User: A tryptophan sits in a loop of my target, the DUF5071 domain-containing protein from Flavobacterium. How does this 92-residue minibinder meet it?

Target: MNNEDLIPRDKEDLDFIERLKNKSIIEIKEIIPRLLVWLQDGNWPQATPIMKYFQPHVNEIDSELVEILKGNDPSWKYHIINGLLKNSPAKLNENLIAVLRELAQNPSIADQEEEINLLSEEVLNDLE

Starting binder: GKFTPEQAAKAQEIFSNFLSNPANRAKVAEEYGEEALEKIREYVREFEDMPAEELAEHSGILKEIAEILLPLQDEHHRRQLKRLIAAYEASQ

Computed backbone of the complex, before any changes:
């Protein structure tokens, strides 16, 4: 089984879920960005199981998450923050906290319209 | 009221993605019944290949679907649908 079998082929592909559950972050490192693309819309049926897989591992994939959170897609940012960071059992590391602070304090207009700053602030406040 | 072509295309995209998820279809059926779910799915399928200008001619149906699906959305998509509904109601 190669890593290509771990990526959904289209919006109707749910077969990857059982194969992904058995893999460690190290085993799938090369495809993490391709899996995270499926979090762009939480309505996609692939989004929830991929979120559940990554939730305990947010600190291990912080560089990939920070890249998305600094990008230009507020829907993707929403699902990363709300689905992964807010619901993670891990204590968020310094890189993730720093990008949430930046989003809370200095949102783009698009991010502010989608309340990314308010969501980021909510997550930061819950860390206390 | 009426959607612009861009607004109509956005509404259809939200509906198509939402209904692509079996859990969301189950929510619609639980809240509104199987007949309502099937009717909404038929419209969304018919709209799937329409260009945006043609979709805008169906603004009334799109707005009605938006209102029906609104309470079942996450906060992000609920905000987007509320903006679309408001734009429809503000248009001449």
């Amino acid at each position: 089984m190669n890593n290509e079998d771990l990526i959904p082929r289209d919006k109707e592909d749910l077969d990857f879920i059982e194969r992904l559950k058995n893999k460690s972050i190290i085993e799938i490192k090369e495809i993490i960005p391709r899996l995270l693309v499926w979090l762009q819309d939480g309505n996609w049926p692939q989004a929830t199981p991929i979120m559940k897989y990554f939730q305990p591992h947010v600190n291990e994939i912080d560089s990939e998450l920070v890249e998305i959170l600094k990008g230009n897609d507020p829907s993707w940012k929403y699902h990363i923050i709300n689905g992964l960071l807010k619901n993670s059992p891990a204590k968020l590391n310094e890189n993730l906290i720093a990008v949430l602070r930046e989003l809370a304090q200095n949102p783009s207009i698009a991010d502010q319209e989608e309340e990314i700053n308010l969501l980021s602030e909510e997550v930061l406040n819950d860390l206390e | 009221g009426k959607f612009t072509p861009e607004q109509a295309a956005k509404a259809q995209e939200i509906f198509s993605n939402f209904l692509s998820n079996p859990a969301n279809r189950a929510k619609v059926a639980e809240e509104y019944g199987e007949e309502a779910l099937e009717k909404i799915r038929e419209y969304v399928r018919e709209f799937e290949d329409m260009p945006a200008e043609e979709l805008a001619e169906h603004s009334g149906i799109l707005k009605e679907i938006a209102e029906i699906l609104l309470p079942l959305q996450d906060e992000h998509h609920r905000r987007q649908l509320k903006r679309l509904i408001a734009a429809y109601e503000a248009s001449q």

Reply: That is the target's Trp44, in a loop with Asp41, Asn43 and Pro45. The binder meets this loop with Asn17, Phe18, Asn21 and His77. Its fifth helix also sets His76, Arg79 and Arg83 against a patch formed by the target's Ser75, Tyr78, Glu113, Glu114 and Glu115. Every structure and outcome here comes from computation, and none from experimental measurement.

User: What does H77N do?

Reply: Predicted affinity falls sharply. The binder's His77, in helix 5, hydrogen-bonds to the target's Asp41, and with asparagine there the complex cannot be modelled reliably. Asparagine can also donate a hydrogen bond, but it may be too short to reach this carboxylate.

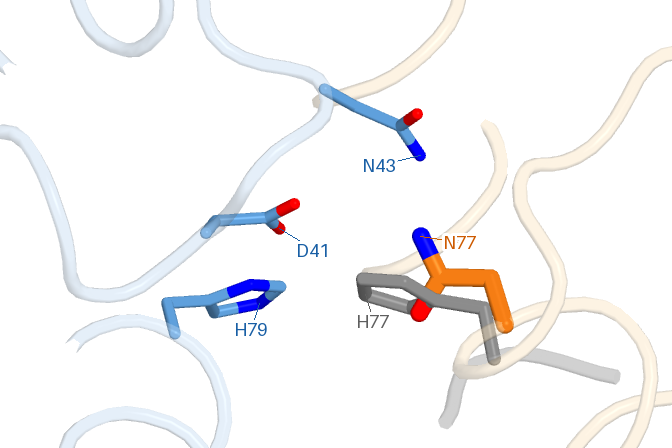
H77N near target Asp41, Asn43 and His79, with the old side chain in gray, the new one in orange and target residues in blue. Throughout, dashed lines are the polar contacts of just the one model drawn; only those that persist from model to model count as bonds in the text.

User: And N21L?

Reply: This mutant is predicted to bind more weakly. Asn21, in the loop after the binder's first helix, hydrogen-bonds to the backbone of target Asn43 and rests against Pro45. The mutant's placement is uncertain, but leucine, though similar in size, has no polar group to make that bond.

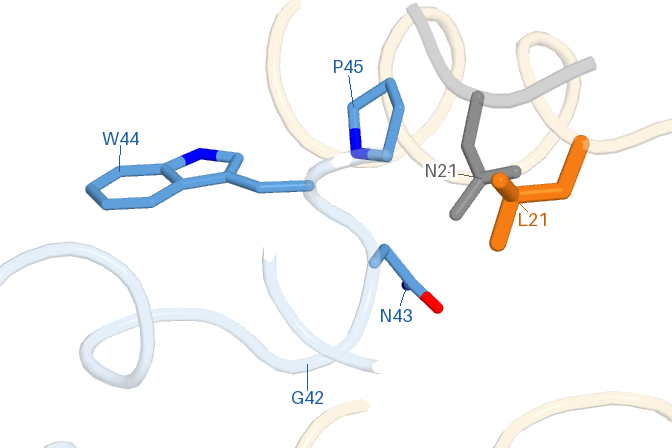
N21L beside target Gly42, Asn43, Trp44 and Pro45.

User: What about N17Q, in helix 1?

Reply: It is computed to be unfavorable. The binder's Asn17 hydrogen-bonds to the target's Lys11, Asp41 and Trp44, and also leans on the tryptophan. Glutamine leaves the binding arrangement unresolved. It keeps the amide, so its extra length is the likely problem.

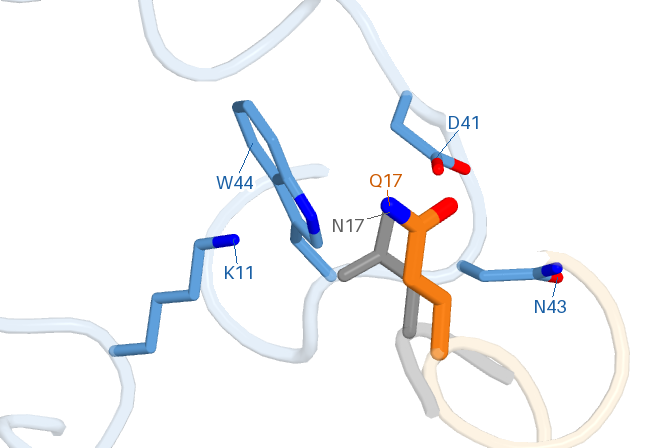
N17Q with target Lys11, Asp41, Asn43 and Trp44.

User: How does N21S fare?

Reply: Predicted affinity falls, and no dependable complex emerges. Serine is polar, but it may be too short to bond to the backbone of target Asn43 while touching Pro45, as asparagine does.

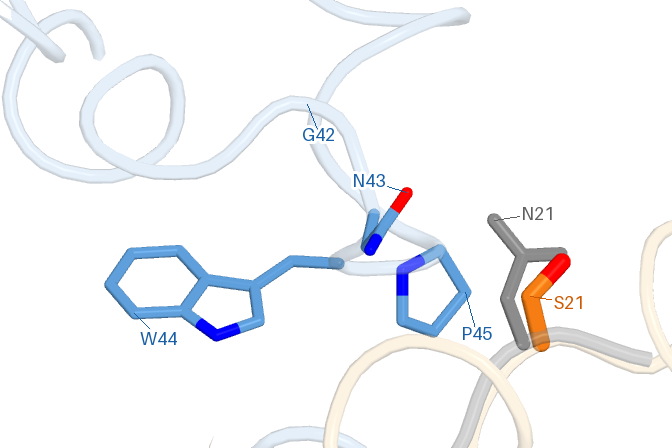
N21S next to target Gly42, Asn43, Trp44 and Pro45.

User: What happens with R83A?

Reply: The replacement is expected to reduce affinity. From helix 5, the binder's Arg83 forms a salt bridge with target Glu114 and a hydrogen bond to the backbone of Glu113. Alanine's methyl group can make neither, and the mutant has no well-defined position on the target.

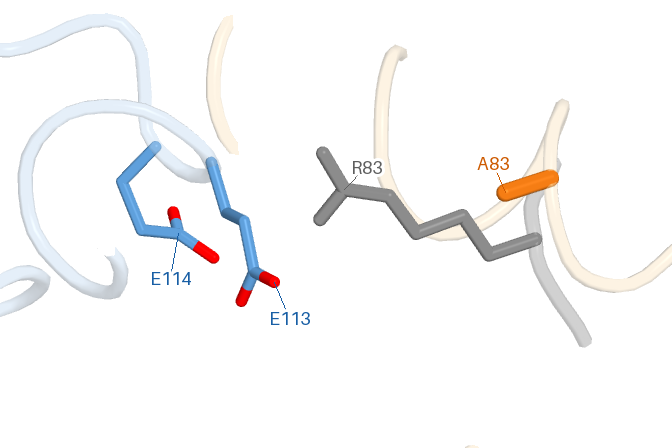
R83A opposite target Glu113 and Glu114.

User: And R83N?

Reply: Weaker binding is predicted, again with an uncertain structure. Asparagine is polar, but it lacks both the charge and the length that arginine brings to the target's glutamates.

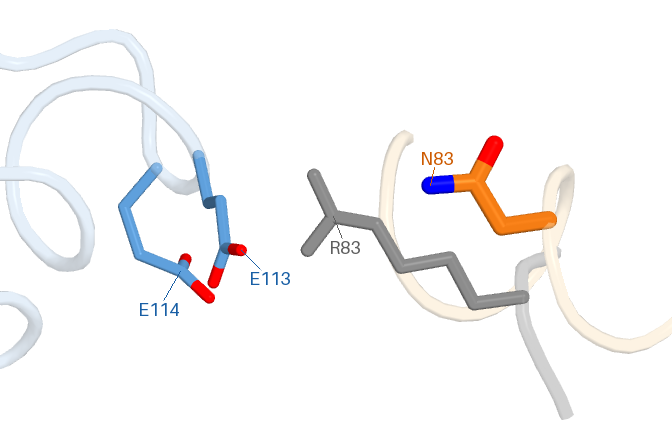
R83N facing target Glu113 and Glu114.

User: What does A9I change?

Reply: It is predicted to be tolerated, with affinity about level. Position 9 lies in the binder's first helix, and neither alanine nor isoleucine makes lasting contact with the target. The starting design remains the current lead.

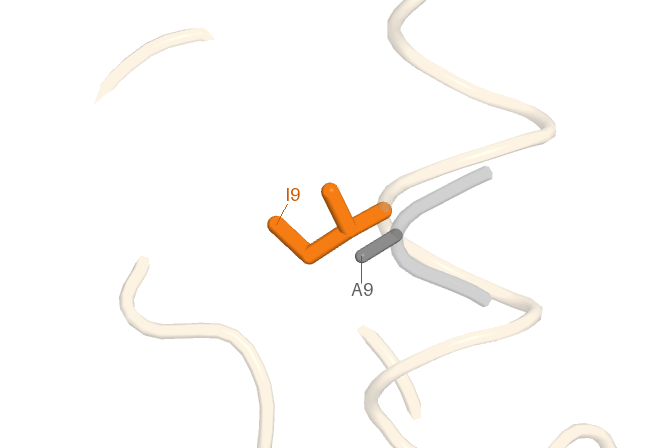
A9I, with no target residue near enough to draw.

User: What about N17V?

Reply: Predicted affinity rises, and this mutant becomes the current lead. Asparagine's hydrogen bonds to target Lys11, Asp41 and Trp44 disappear, while valine nestles against Asn43 and Trp44. A compact nonpolar group probably suits the tryptophan's surface. Hydrogen bonds can be worth less than they look, since polar groups must give up water to form them.

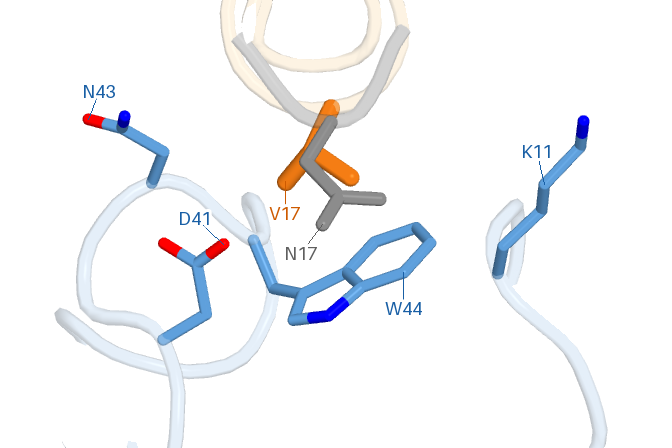
N17V among target Lys11, Asp41, Asn43 and Trp44.

User: With Val17 in place, what does F18M do?

Reply: It is predicted to be severely damaging. Like the binder's Phe18, methionine lies against target Asn43. Elsewhere, binder His77 gains contact with Asn43, and His76 stops resting on Glu114. These shifts hardly explain so large an effect, though a rigid ring may support the interface better than a flexible chain.

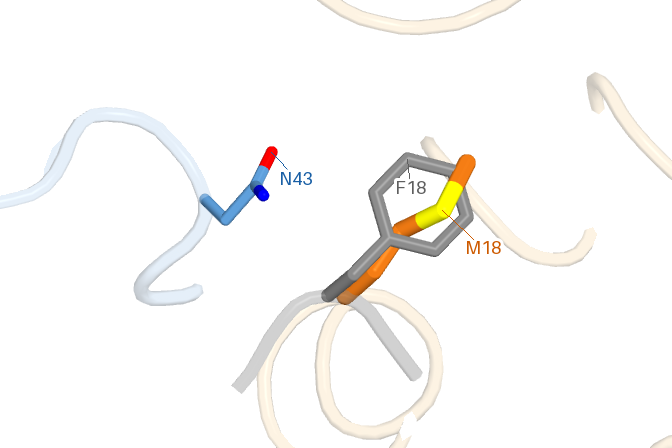
F18M against target Asn43.

User: And V17M?

Reply: The mutant is predicted to bind far more weakly than the current lead. Valine's fit against target Asn43 and Trp44 gives way to a complex that cannot be placed with confidence. Methionine and glutamine are both longer than valine and asparagine, which suggests limited room here, whatever the polarity.

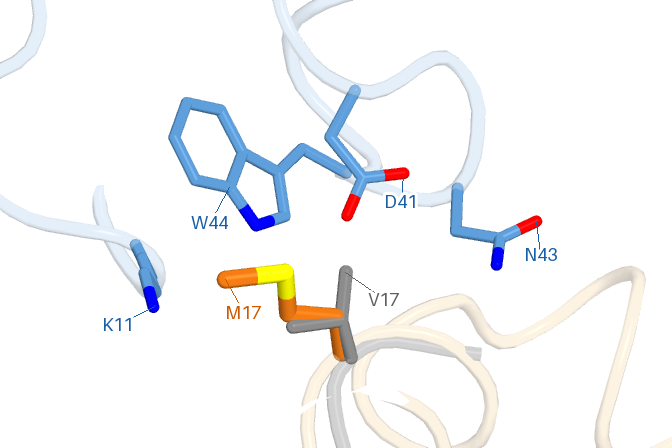
V17M alongside target Lys11, Asp41, Asn43 and Trp44.

User: How does N21V compare with the current lead?

Reply: Predicted affinity drops steeply, and the docking is unresolved. Valine's side chain cannot hydrogen-bond to the backbone of target Asn43. Together with leucine and serine, this points to a need for asparagine's combination of polarity and reach.

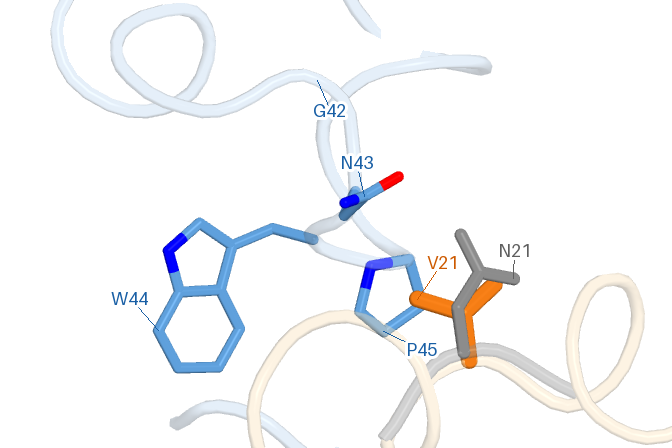
N21V overlaid on the earlier design's pose, with target Gly42, Asn43, Trp44 and Pro45.

User: What is the effect of R83K?

Reply: It is computed to be unfavorable. Lysine keeps the salt bridge with target Glu114 but loses the bond to the Glu113 backbone, and binder His76 no longer rests on Glu114. Charge alone seems insufficient, perhaps because arginine's broad guanidinium group can serve neighboring acceptors at once.

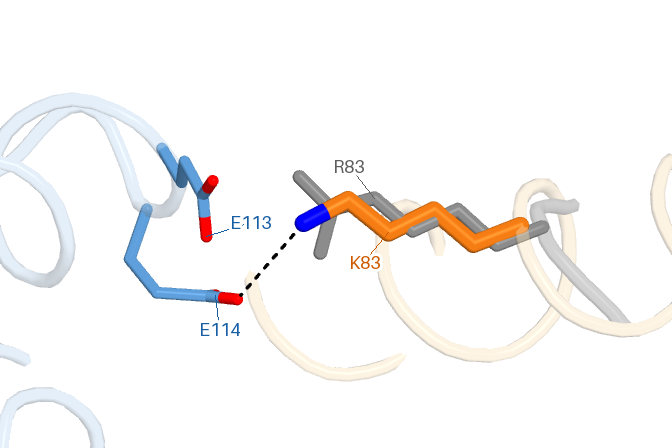
R83K near target Glu113 and Glu114.

User: And R83Q?

Reply: This is expected to reduce affinity. Glutamine makes no persistent target contact, so the links to Glu113 and Glu114 vanish, and the interface shifts. Binder Asn21 gains hydrogen bonds to target Thr48 and the Trp44 backbone, and binder Asp74 meets Tyr78. Meanwhile binder Val17, His76 and Arg79 lose their packing with Trp44, Ser75 and Glu115, respectively. The new contacts apparently do not make up for the losses.

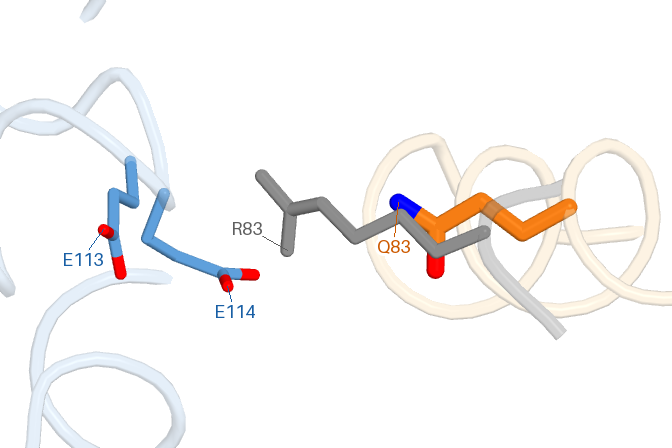
R83Q across from target Glu113 and Glu114.

User: What does F18I do?

Reply: A large fall in affinity is predicted. Phenylalanine lies against target Asn43, whereas isoleucine yields no trustworthy arrangement. Since methionine is also nonpolar, the ring's size and flat shape probably matter beyond its hydrophobicity.

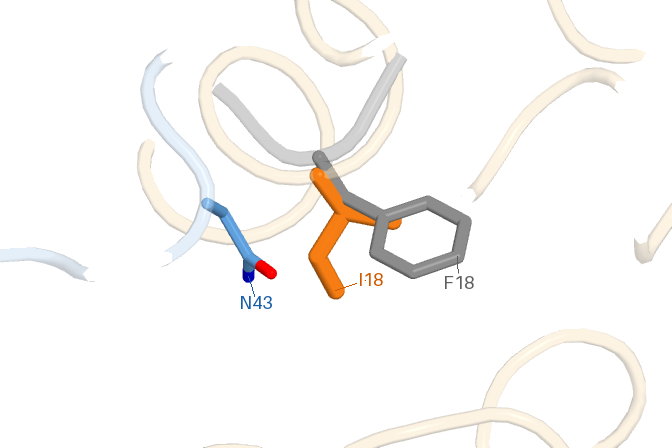
F18I superimposed on the earlier design's pose, with target Asn43.

User: What about H76I, in helix 5?

Reply: It is expected to enhance affinity, and it joins Val17 in the current lead. The binder's His76 touches target Ser75, Tyr78 and Glu114, and hydrogen-bonds to the serine and glutamate. Isoleucine gives up those bonds but keeps the packing, while binder Gln80 gains a hydrogen bond to Ser75. A nonpolar side chain plausibly suits the tyrosine ring, with Gln80 taking over part of the polar role.

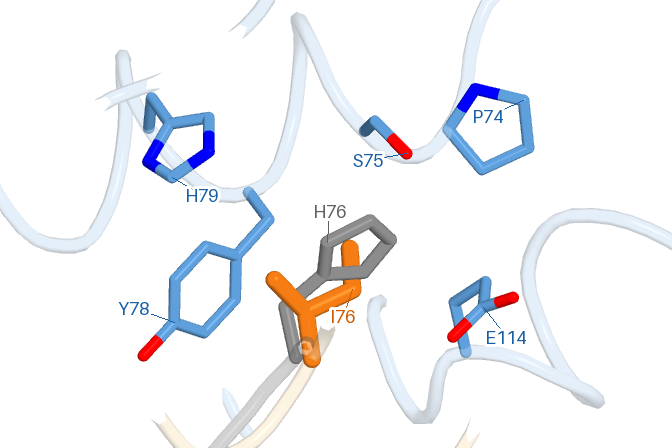
H76I with target Pro74, Ser75, Tyr78, His79 and Glu114.

User: How does P22W fare?

Reply: It is computed to be strongly unfavorable. Pro22, in the binder's second helix, only grazes target Pro45, and the mutant's position is uncertain. So faint a contact does not explain the result. Tryptophan may crowd the target loop, or proline's rigidity may help position the adjacent Asn21.

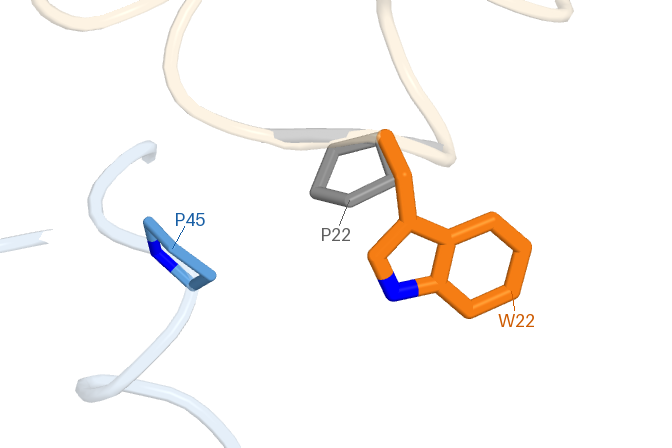
P22W laid onto the earlier design's pose, near target Pro45.

User: And E75P?

Reply: Predicted affinity is essentially unchanged, so the replacement is not kept. The binder's Glu75, in helix 5, just brushes target Tyr78. Proline sits more fully against that ring, but binder Gln80 loses its hydrogen bond to Ser75, and the effects may cancel.

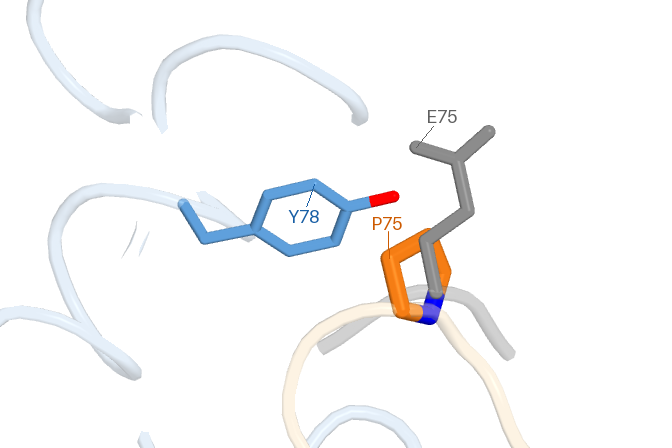
E75P beside target Tyr78.

User: Which design comes out best overall?

Reply: N17V/H76I, which is predicted to bind far more tightly than the starting design, with a confidently modelled interface.

Final binder: GKFTPEQAAKAQEIFSVFLSNPANRAKVAEEYGEEALEKIREYVREFEDMPAEELAEHSGILKEIAEILLPLQDEIHRRQLKRLIAAYEASQ

In this model, binder Val17 touches target Asp41 as well as Asn43 and Trp44. Binder Asn24 hydrogen-bonds to Asn43, and binder Glu48 forms a salt bridge with Lys11. Arg83 retains its salt bridge with Glu114, although its bond to the Glu113 backbone is not seen.

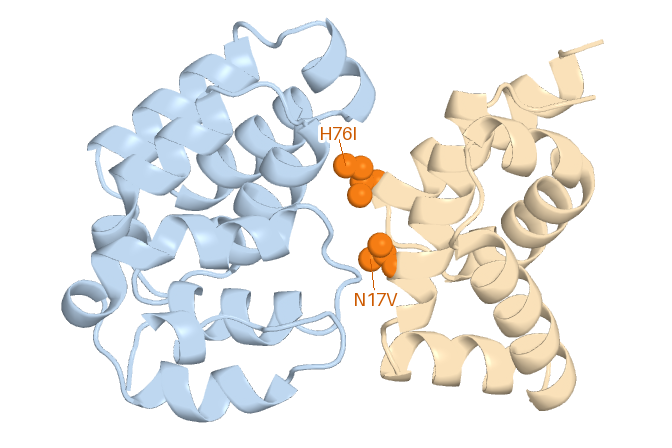
The whole final complex, with the target in pale blue, the binder in pale orange and the side chains that differ from the start as orange spheres.

User: So what does this target want from a binder?

Reply: At the target's Trp44 loop, the predictions favor a compact nonpolar residue at binder position 17, an aromatic ring at 18 against Asn43, asparagine at 21 for the Asn43 backbone, and histidine at 77 for Asp41. At the other patch, they favor isoleucine at 76 against Tyr78, with Gln80 bonding to Ser75, and arginine at 83 for Glu114. Binder Arg79 pairs with Glu114 and Glu115, though no mutant tests its importance.

The predictions argue against longer side chains at 17, aliphatic ones at 18, tryptophan in place of Pro22, and shortening 77. They also disfavor exchanging Asn21 for a nonpolar or smaller residue, or Arg83 even for lysine. The replacements tried at 9 and 75 make little computed difference.